User: The target is a copper-binding protein from Betaproteobacteria.

Target sequence: MKSLVKAVLAASLVLSSATAVYAESAPSTANADASMSSGEVKKVDKSAGKMTIKHGPLKNLGMDGMTMVFRVKDAGMLDQVKVGDKIHFVAEEPNGQLTVTQLEKQQ

Starting minibinder: SNSNLSPAERIERHNREIQRLVLPMQYILQRLRRIYPDNPRKLRLIAEVAERLADLHLRAEAEGMPPEEVIREFEGMLREFFAN

Predicted complex (target, then binder):
Amino acid sequence: MKSLVKAVLAASLVLSSATAVYAESAPSTANADASMSSGEVKKVDKSAGKMTIKHGPLKNLGMDGMTMVFRVKDAGMLDQVKVGDKIHFVAEEPNGQLTVTQLEKQQ
Amino acid sequence: SNSNLSPAERIERHNREIQRLVLPMQYILQRLRRIYPDNPRKLRLIAEVAERLADLHLRAEAEGMPPEEVIREFEGMLREFFAN
Repeated sequence: MKSLVKAVLAASLVLSSATAVYAESAPSTANADASMSSGEVKKVDKSAGKMTIKHGPLKNLGMDGMTMVFRVKDAGMLDQVKVGDKIHFVAEEPNGQLTVTQLEKQQ
Repeated sequence: SNSNLSPAERIERHNREIQRLVLPMQYILQRLRRIYPDNPRKLRLIAEVAERLADLHLRAEAEGMPPEEVIREFEGMLREFFAN
């Protein structure tokens, strides 16, 4: 248990230097839904400019499905969604800050 | 103490500090998923910890929690996970 705390601190140093190798910059020009991640909105915090998403895999970030908090690139994105909505989105990690950069609701 | 930061700048700095702690915690949970790839009970417990971590993250920002307290709460979550 004590080593997990030390691992968390060490991982945060490593994480700040573990920038992408070239992410495959293969934007899908044929189908935006095929290039996006999927998720369900669990919380919206407009005053903080954030949302919590229970998401599927984030292939561009090498993450498995999980529930995480994201910043939004544009505050207007938070006006488009509510708790329970299913969404497609693109997440990026500029400066270590998980950020939704594109967002659309599923029907 | 903060020097001459505006209230908004203090909040933004604190929130970056919280994210810097939480991101490795999320990667710990990612690793645990790979240790238990075909264990539905453990995978469900990991998903529950991930939801609790997301709630802790938002609460830490809203309440200005010290980083030490965030770490202690996450350690508690892991302790419960390994005990079950």

Every structure and binding outcome here is a computational prediction, not a measurement.

Binder L29 rests against target M66. Would L29Y make the binder better?

Reply: Probably not; it looks far worse. No reliable pose emerges, so the contacts offer no explanation, though tyrosine may be too bulky here.

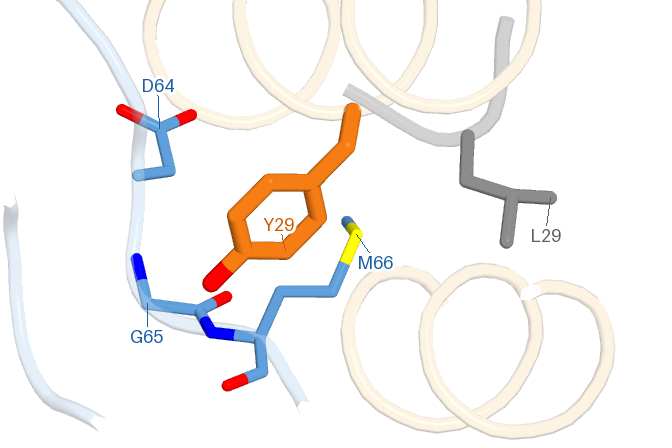
L29Y overlaid on the earlier pose near target D64, G65 and M66, with the old side chain gray, the new orange and target residues blue. Dashes in these pictures mark polar contacts in a single prediction; the text follows the consensus of the predictions, so the two can differ.

User: Binder R34 forms a salt bridge with target D64. Would you expect R34G to destabilise the complex?

Reply: Yes, it is likely much less stable. Glycine loses the bridge, and binder R33 stops packing against target D64 and M66. Glycine's flexibility may also weaken the first helix.

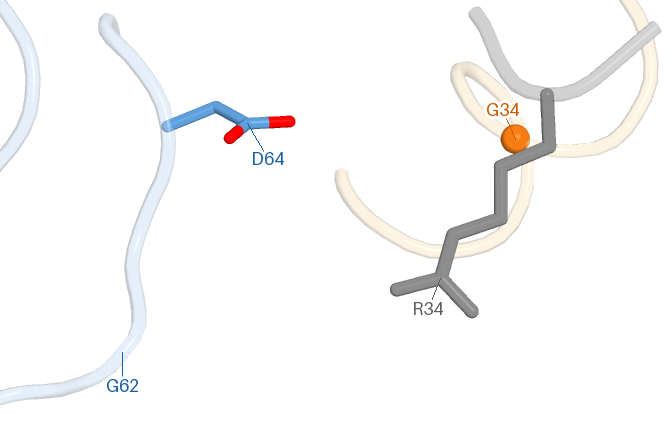
R34G near target G62 and D64.

User: Binder A50 sits against target M66. Does A50S push affinity up or down?

Reply: Down, by prediction. Serine keeps that contact and hydrogen-bonds to the target's T67 backbone, but binder R33 loses M66. The new bond may not repay the cost of burying a hydroxyl.

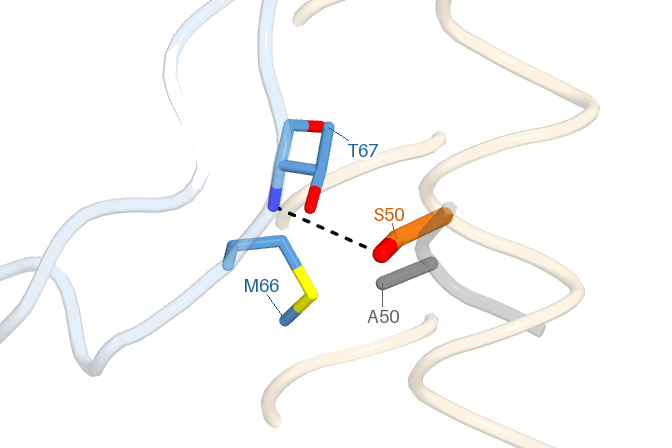
A50S beside target M66 and T67.

User: Binder H57 touches target V69, while P24 and L78 have no stable target partners. Is binding impaired by P24S/H57W/L78M?

Reply: Yes, predicted binding is severely impaired, and no dependable pose remains. Tryptophan might crowd V69, but no single substitution can be blamed.

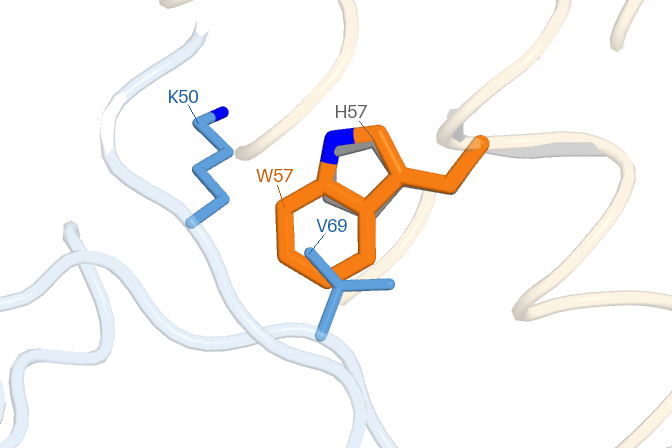
H57W overlaid on the earlier pose near target K50 and V69.

User: Binder Y27 touches target M63; N15 and P24 make no lasting contact. Give me a call on N15D/P24A/Y27W: keep, cut, or indifferent?

Reply: Keep; predicted binding improves, making this variant the incumbent. The pose shifts: D15 pairs with target R71, A24 grazes target L9, and W27 has no steady partner. Binder Q19 gains hydrogen bonds to target E93, G96 and L98. Replacing proline may regularise the helix, though the three effects are entangled.

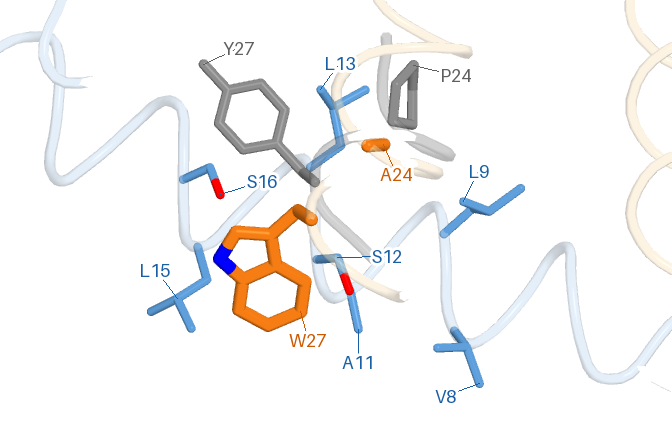
Y27W and P24A with target L9, S12, L13 and S16.

User: Binder Q26 touches target M66 and M68 and hydrogen-bonds to the T67 backbone. Does Q26Y hold the target more firmly than the incumbent does?

Reply: Yes, more firmly in the prediction, so it carries forward. Tyrosine retains those contacts and adds packing on target M63 and T67, while binder Q30 and R33 gain polar links to target D64. The ring probably suits this methionine-rich surface.

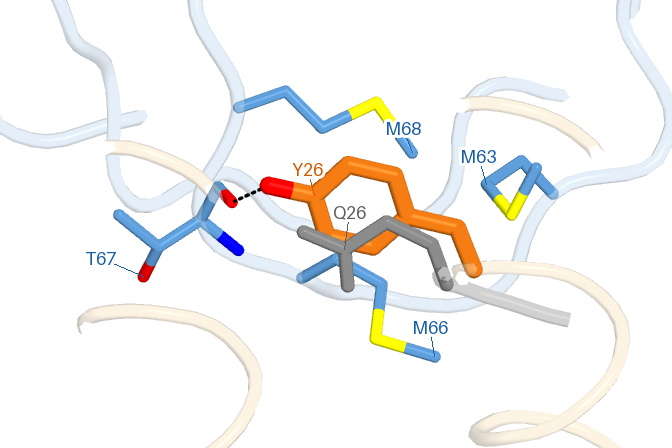
Q26Y among target M63, M66, T67 and M68.

User: Binder A50 now only brushes target M66 and T67. Would A50S make this binder better?

Reply: Probably, yes, and it joins the incumbent. Serine again hydrogen-bonds to the T67 backbone, so that bond alone cannot explain the reversal. The intervening substitutions and shifted pose may accommodate the hydroxyl better.

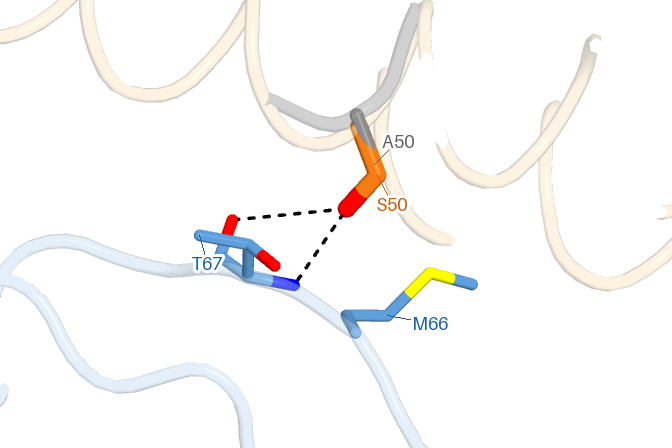
A50S beside target M66 and T67.

User: Binder A54 lies against target T67 and M68. Would you expect A54F to destabilise the complex?

Reply: Yes, likely by a lot. Phenylalanine reaches target T52, T67 and V69, but the pose shifts and binder Q19 loses target L98. The ring seemingly needs more room than this site offers.

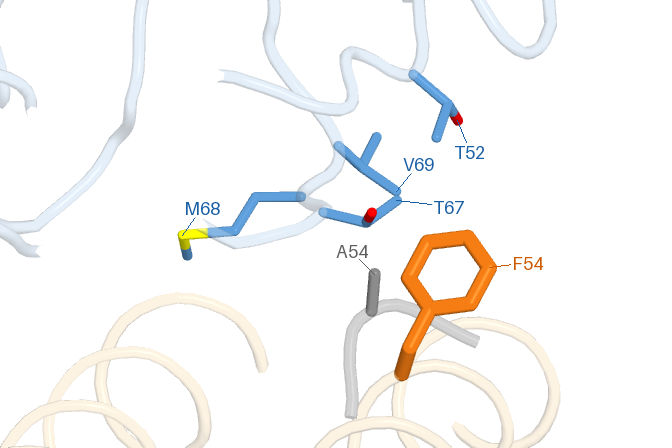
A54F with target T52, T67, M68 and V69.

User: Binder L23 touches target L98, L58 touches target V69, and E61 bridges to target K50 and R71. Does L23G/L58F/E61D push affinity up or down?

Reply: Sharply down, as modelled. G23 loses its contact, the shorter D61 reaches only K50, and F58 spreads onto target K43, D45 and K50. Binder D55 also loses its bridge to K43. Together, the losses probably outweigh the added packing.

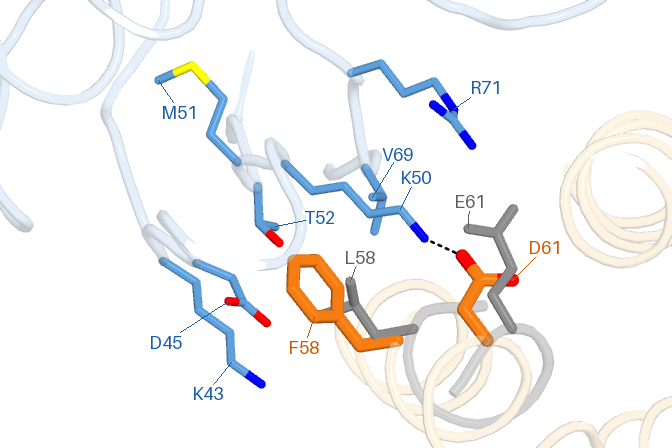
L58F and E61D near target K43, D45, K50, V69 and R71.

User: Is binding impaired by E61W, which replaces the binder glutamate paired with target K50 and R71?

Reply: Yes, it is predicted to be impaired. Tryptophan leans on target A48 and K50 in a shifted pose, apparently a poor trade for two salt bridges.

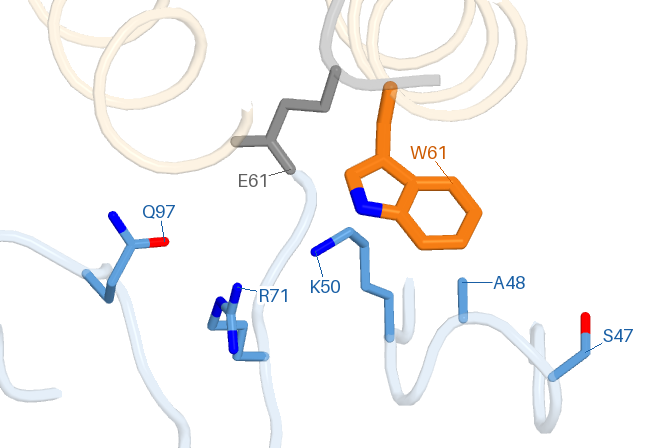
E61W near target A48, K50 and R71.

User: Binder W27 now touches target M63, Q30 hydrogen-bonds to the target backbone at G62 and D64, and S50 does so at T67. Your call on W27Y/Q30R/S50N: keep, cut, or indifferent?

Reply: Cut; computed binding worsens greatly. N50 keeps its bond, but R30 trades both backbone bonds for a D64 salt bridge. The pose shifts, and neither binder Y26 nor Y27 holds M63. A poorer fit to this target loop is the likely cause.

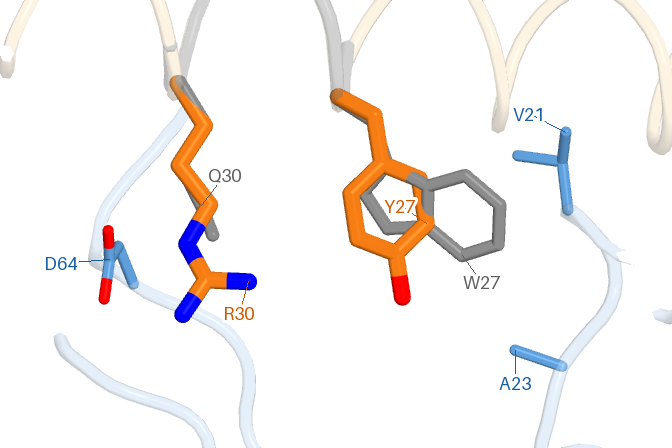
Q30R and W27Y with target V21, A23 and D64, the old binder overlaid on the new pose.

User: Binder D15 pairs with target R71. I'm curious whether D15N leaves the target bound more firmly.

Reply: No, about as firmly by prediction, so D15 stays. Asparagine only grazes target R71 and Q97, suggesting that this salt bridge is dispensable.

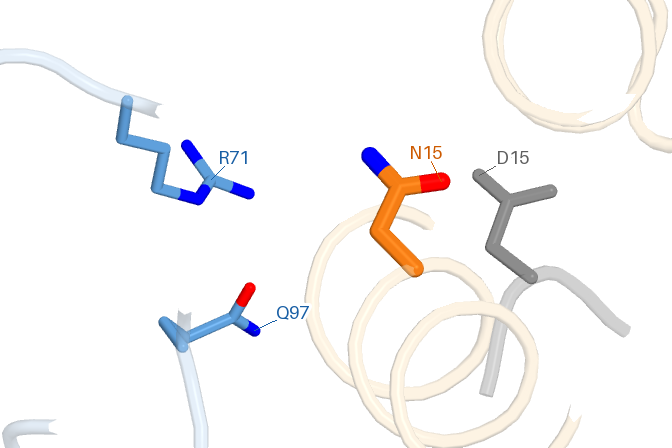
D15N near target R71 and Q97.

User: Binder E17 just brushes target L13. Would E17G make the binder better?

Reply: Probably not; it looks unchanged, and E17 stays. Glycine makes no contact, and binder M25 and I71 lose target L9, so those contacts seem to matter little.

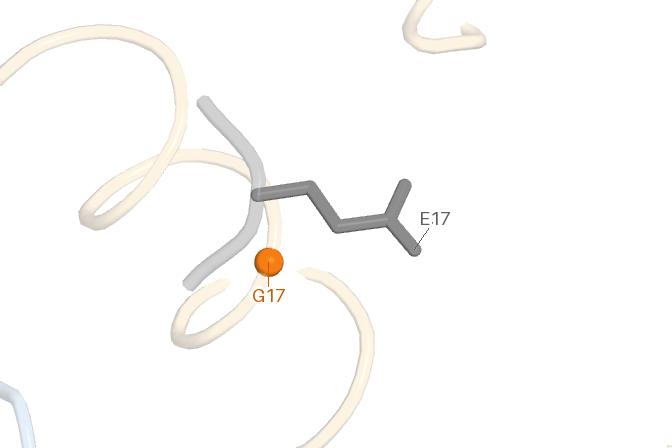
E17G, with no target residue close enough to draw.

User: Binder L21 touches target L9 and L13, Q30 bonds to the target's G62 and D64 backbone, and E75 touches target K6. Would you expect L21F/Q30F/E75V to destabilise the complex?

Reply: Yes, it is likely strongly destabilised. F21 skims target L9 and S12, V75 meets target L4, and F30 covers target M63, D64, M66 and M68. Phenylalanine cannot replace glutamine's hydrogen bonds, and binder Y26 loses M63. Both are plausible causes, though Q30F is not isolated.

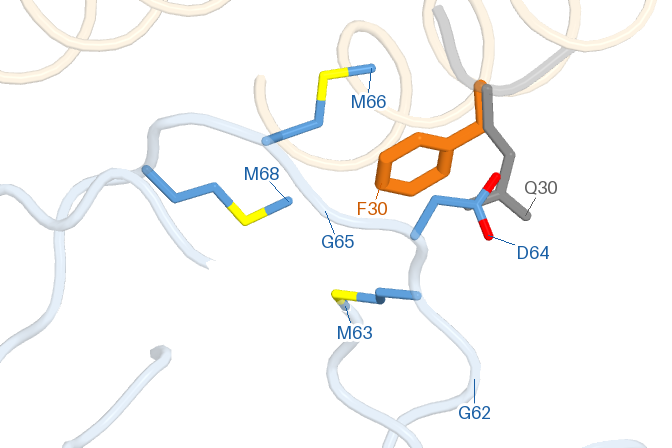
Q30F beside target G62, M63, D64, M66 and M68.

User: Binder R31 has no regular target partner. Does R31I push affinity up or down?

Reply: Neither direction, the prediction suggests, so the incumbent stands. Isoleucine finds no partner either, presumably because this position lies outside the interface.

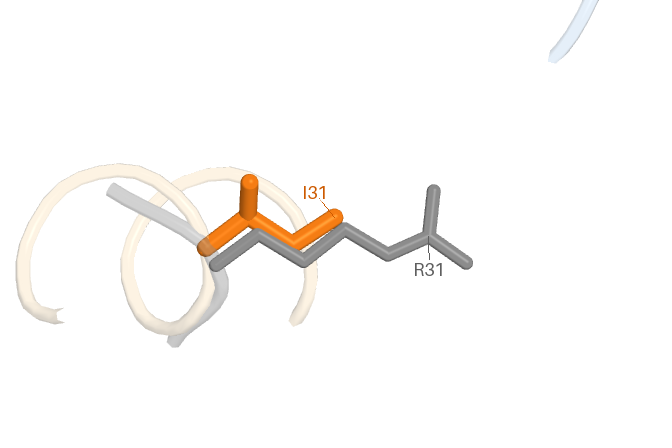
R31I, with no target residue close enough to draw.

User: Binder Y26 covers target M63, M66 and M68 and, like S50, bonds to target T67; H57 touches target V69. Is binding impaired by Y26H/S50A/H57Q?

Reply: Yes, modelled binding is impaired. Q57 retains V69, H26 retains M66 and M68, and A50 touches M66. Both bonds to the T67 backbone vanish, along with the ring's M63 contact, which together may explain the decline.

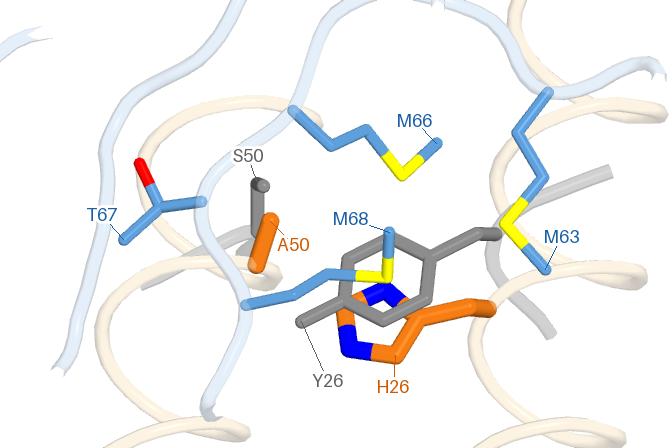
Y26H and S50A with target M63, M66, T67 and M68.

User: Binder L21 rests on target L9 and L13. What about L21M: keep, cut, or indifferent?

Reply: Indifferent; predicted binding is flat, and L21 stays. Methionine makes no lasting contact, and binder M25 and I71 again lose L9, hinting that this target helix contributes little.

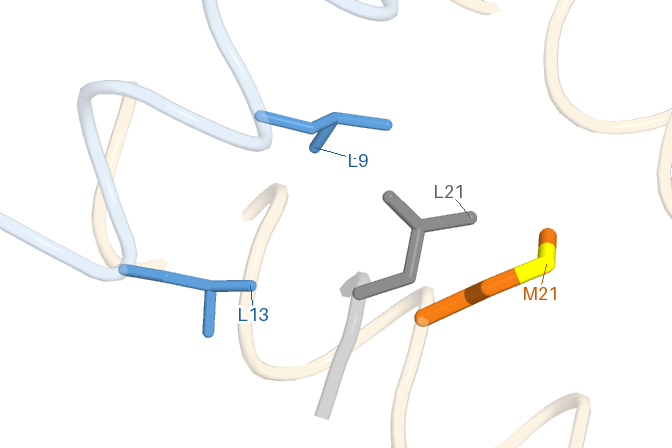
L21M near target L9 and L13.

User: Which design comes out best, and what does this target want?

Reply: The best carries N15D/P24A/Q26Y/Y27W/A50S and is predicted to bind far better than the start, with a confidently modelled interface.

Final sequence: SNSNLSPAERIERHDREIQRLVLAMYWILQRLRRIYPDNPRKLRLIAEVSERLADLHLRAEAEGMPPEEVIREFEGMLREFFAN

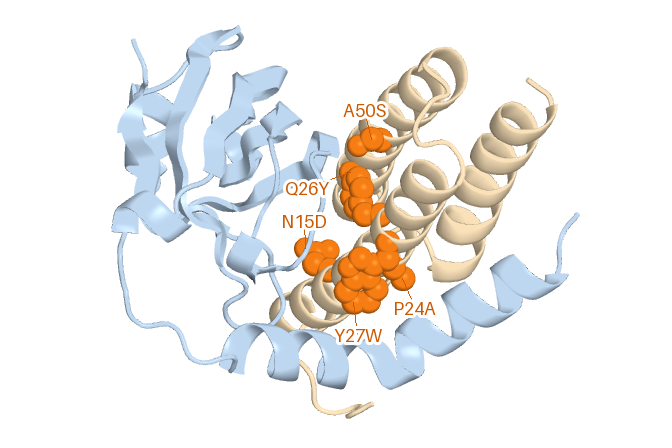
The final complex, with the target pale blue, the binder pale orange and side chains that differ from the start as orange spheres.

The predictions favor a binder that grips target G62 through M68, covering the methionines while hydrogen-bonding to the backbone. On the binder, that means tyrosine at 26, leucine at 29, arginines at 33 and 34 facing target D64, and probably glutamine at 30. Serine at 50 helps only with the other retained substitutions present.

Around this core, they favor a small residue at binder position 54 and glutamate at 61 for target K50 and R71. Binder Q19 and L23 meet target L98, and binder H57 and L58 meet target V69, though their individual worth is untested. Binder positions 15, 17, 21 and 31 each tolerate the single substitution tried.

They disfavor bulky aromatics at binder positions 29, 54 and 61, glycine at 34, and combinations that give up hydrogen bonds to the target backbone at G62, D64 or T67.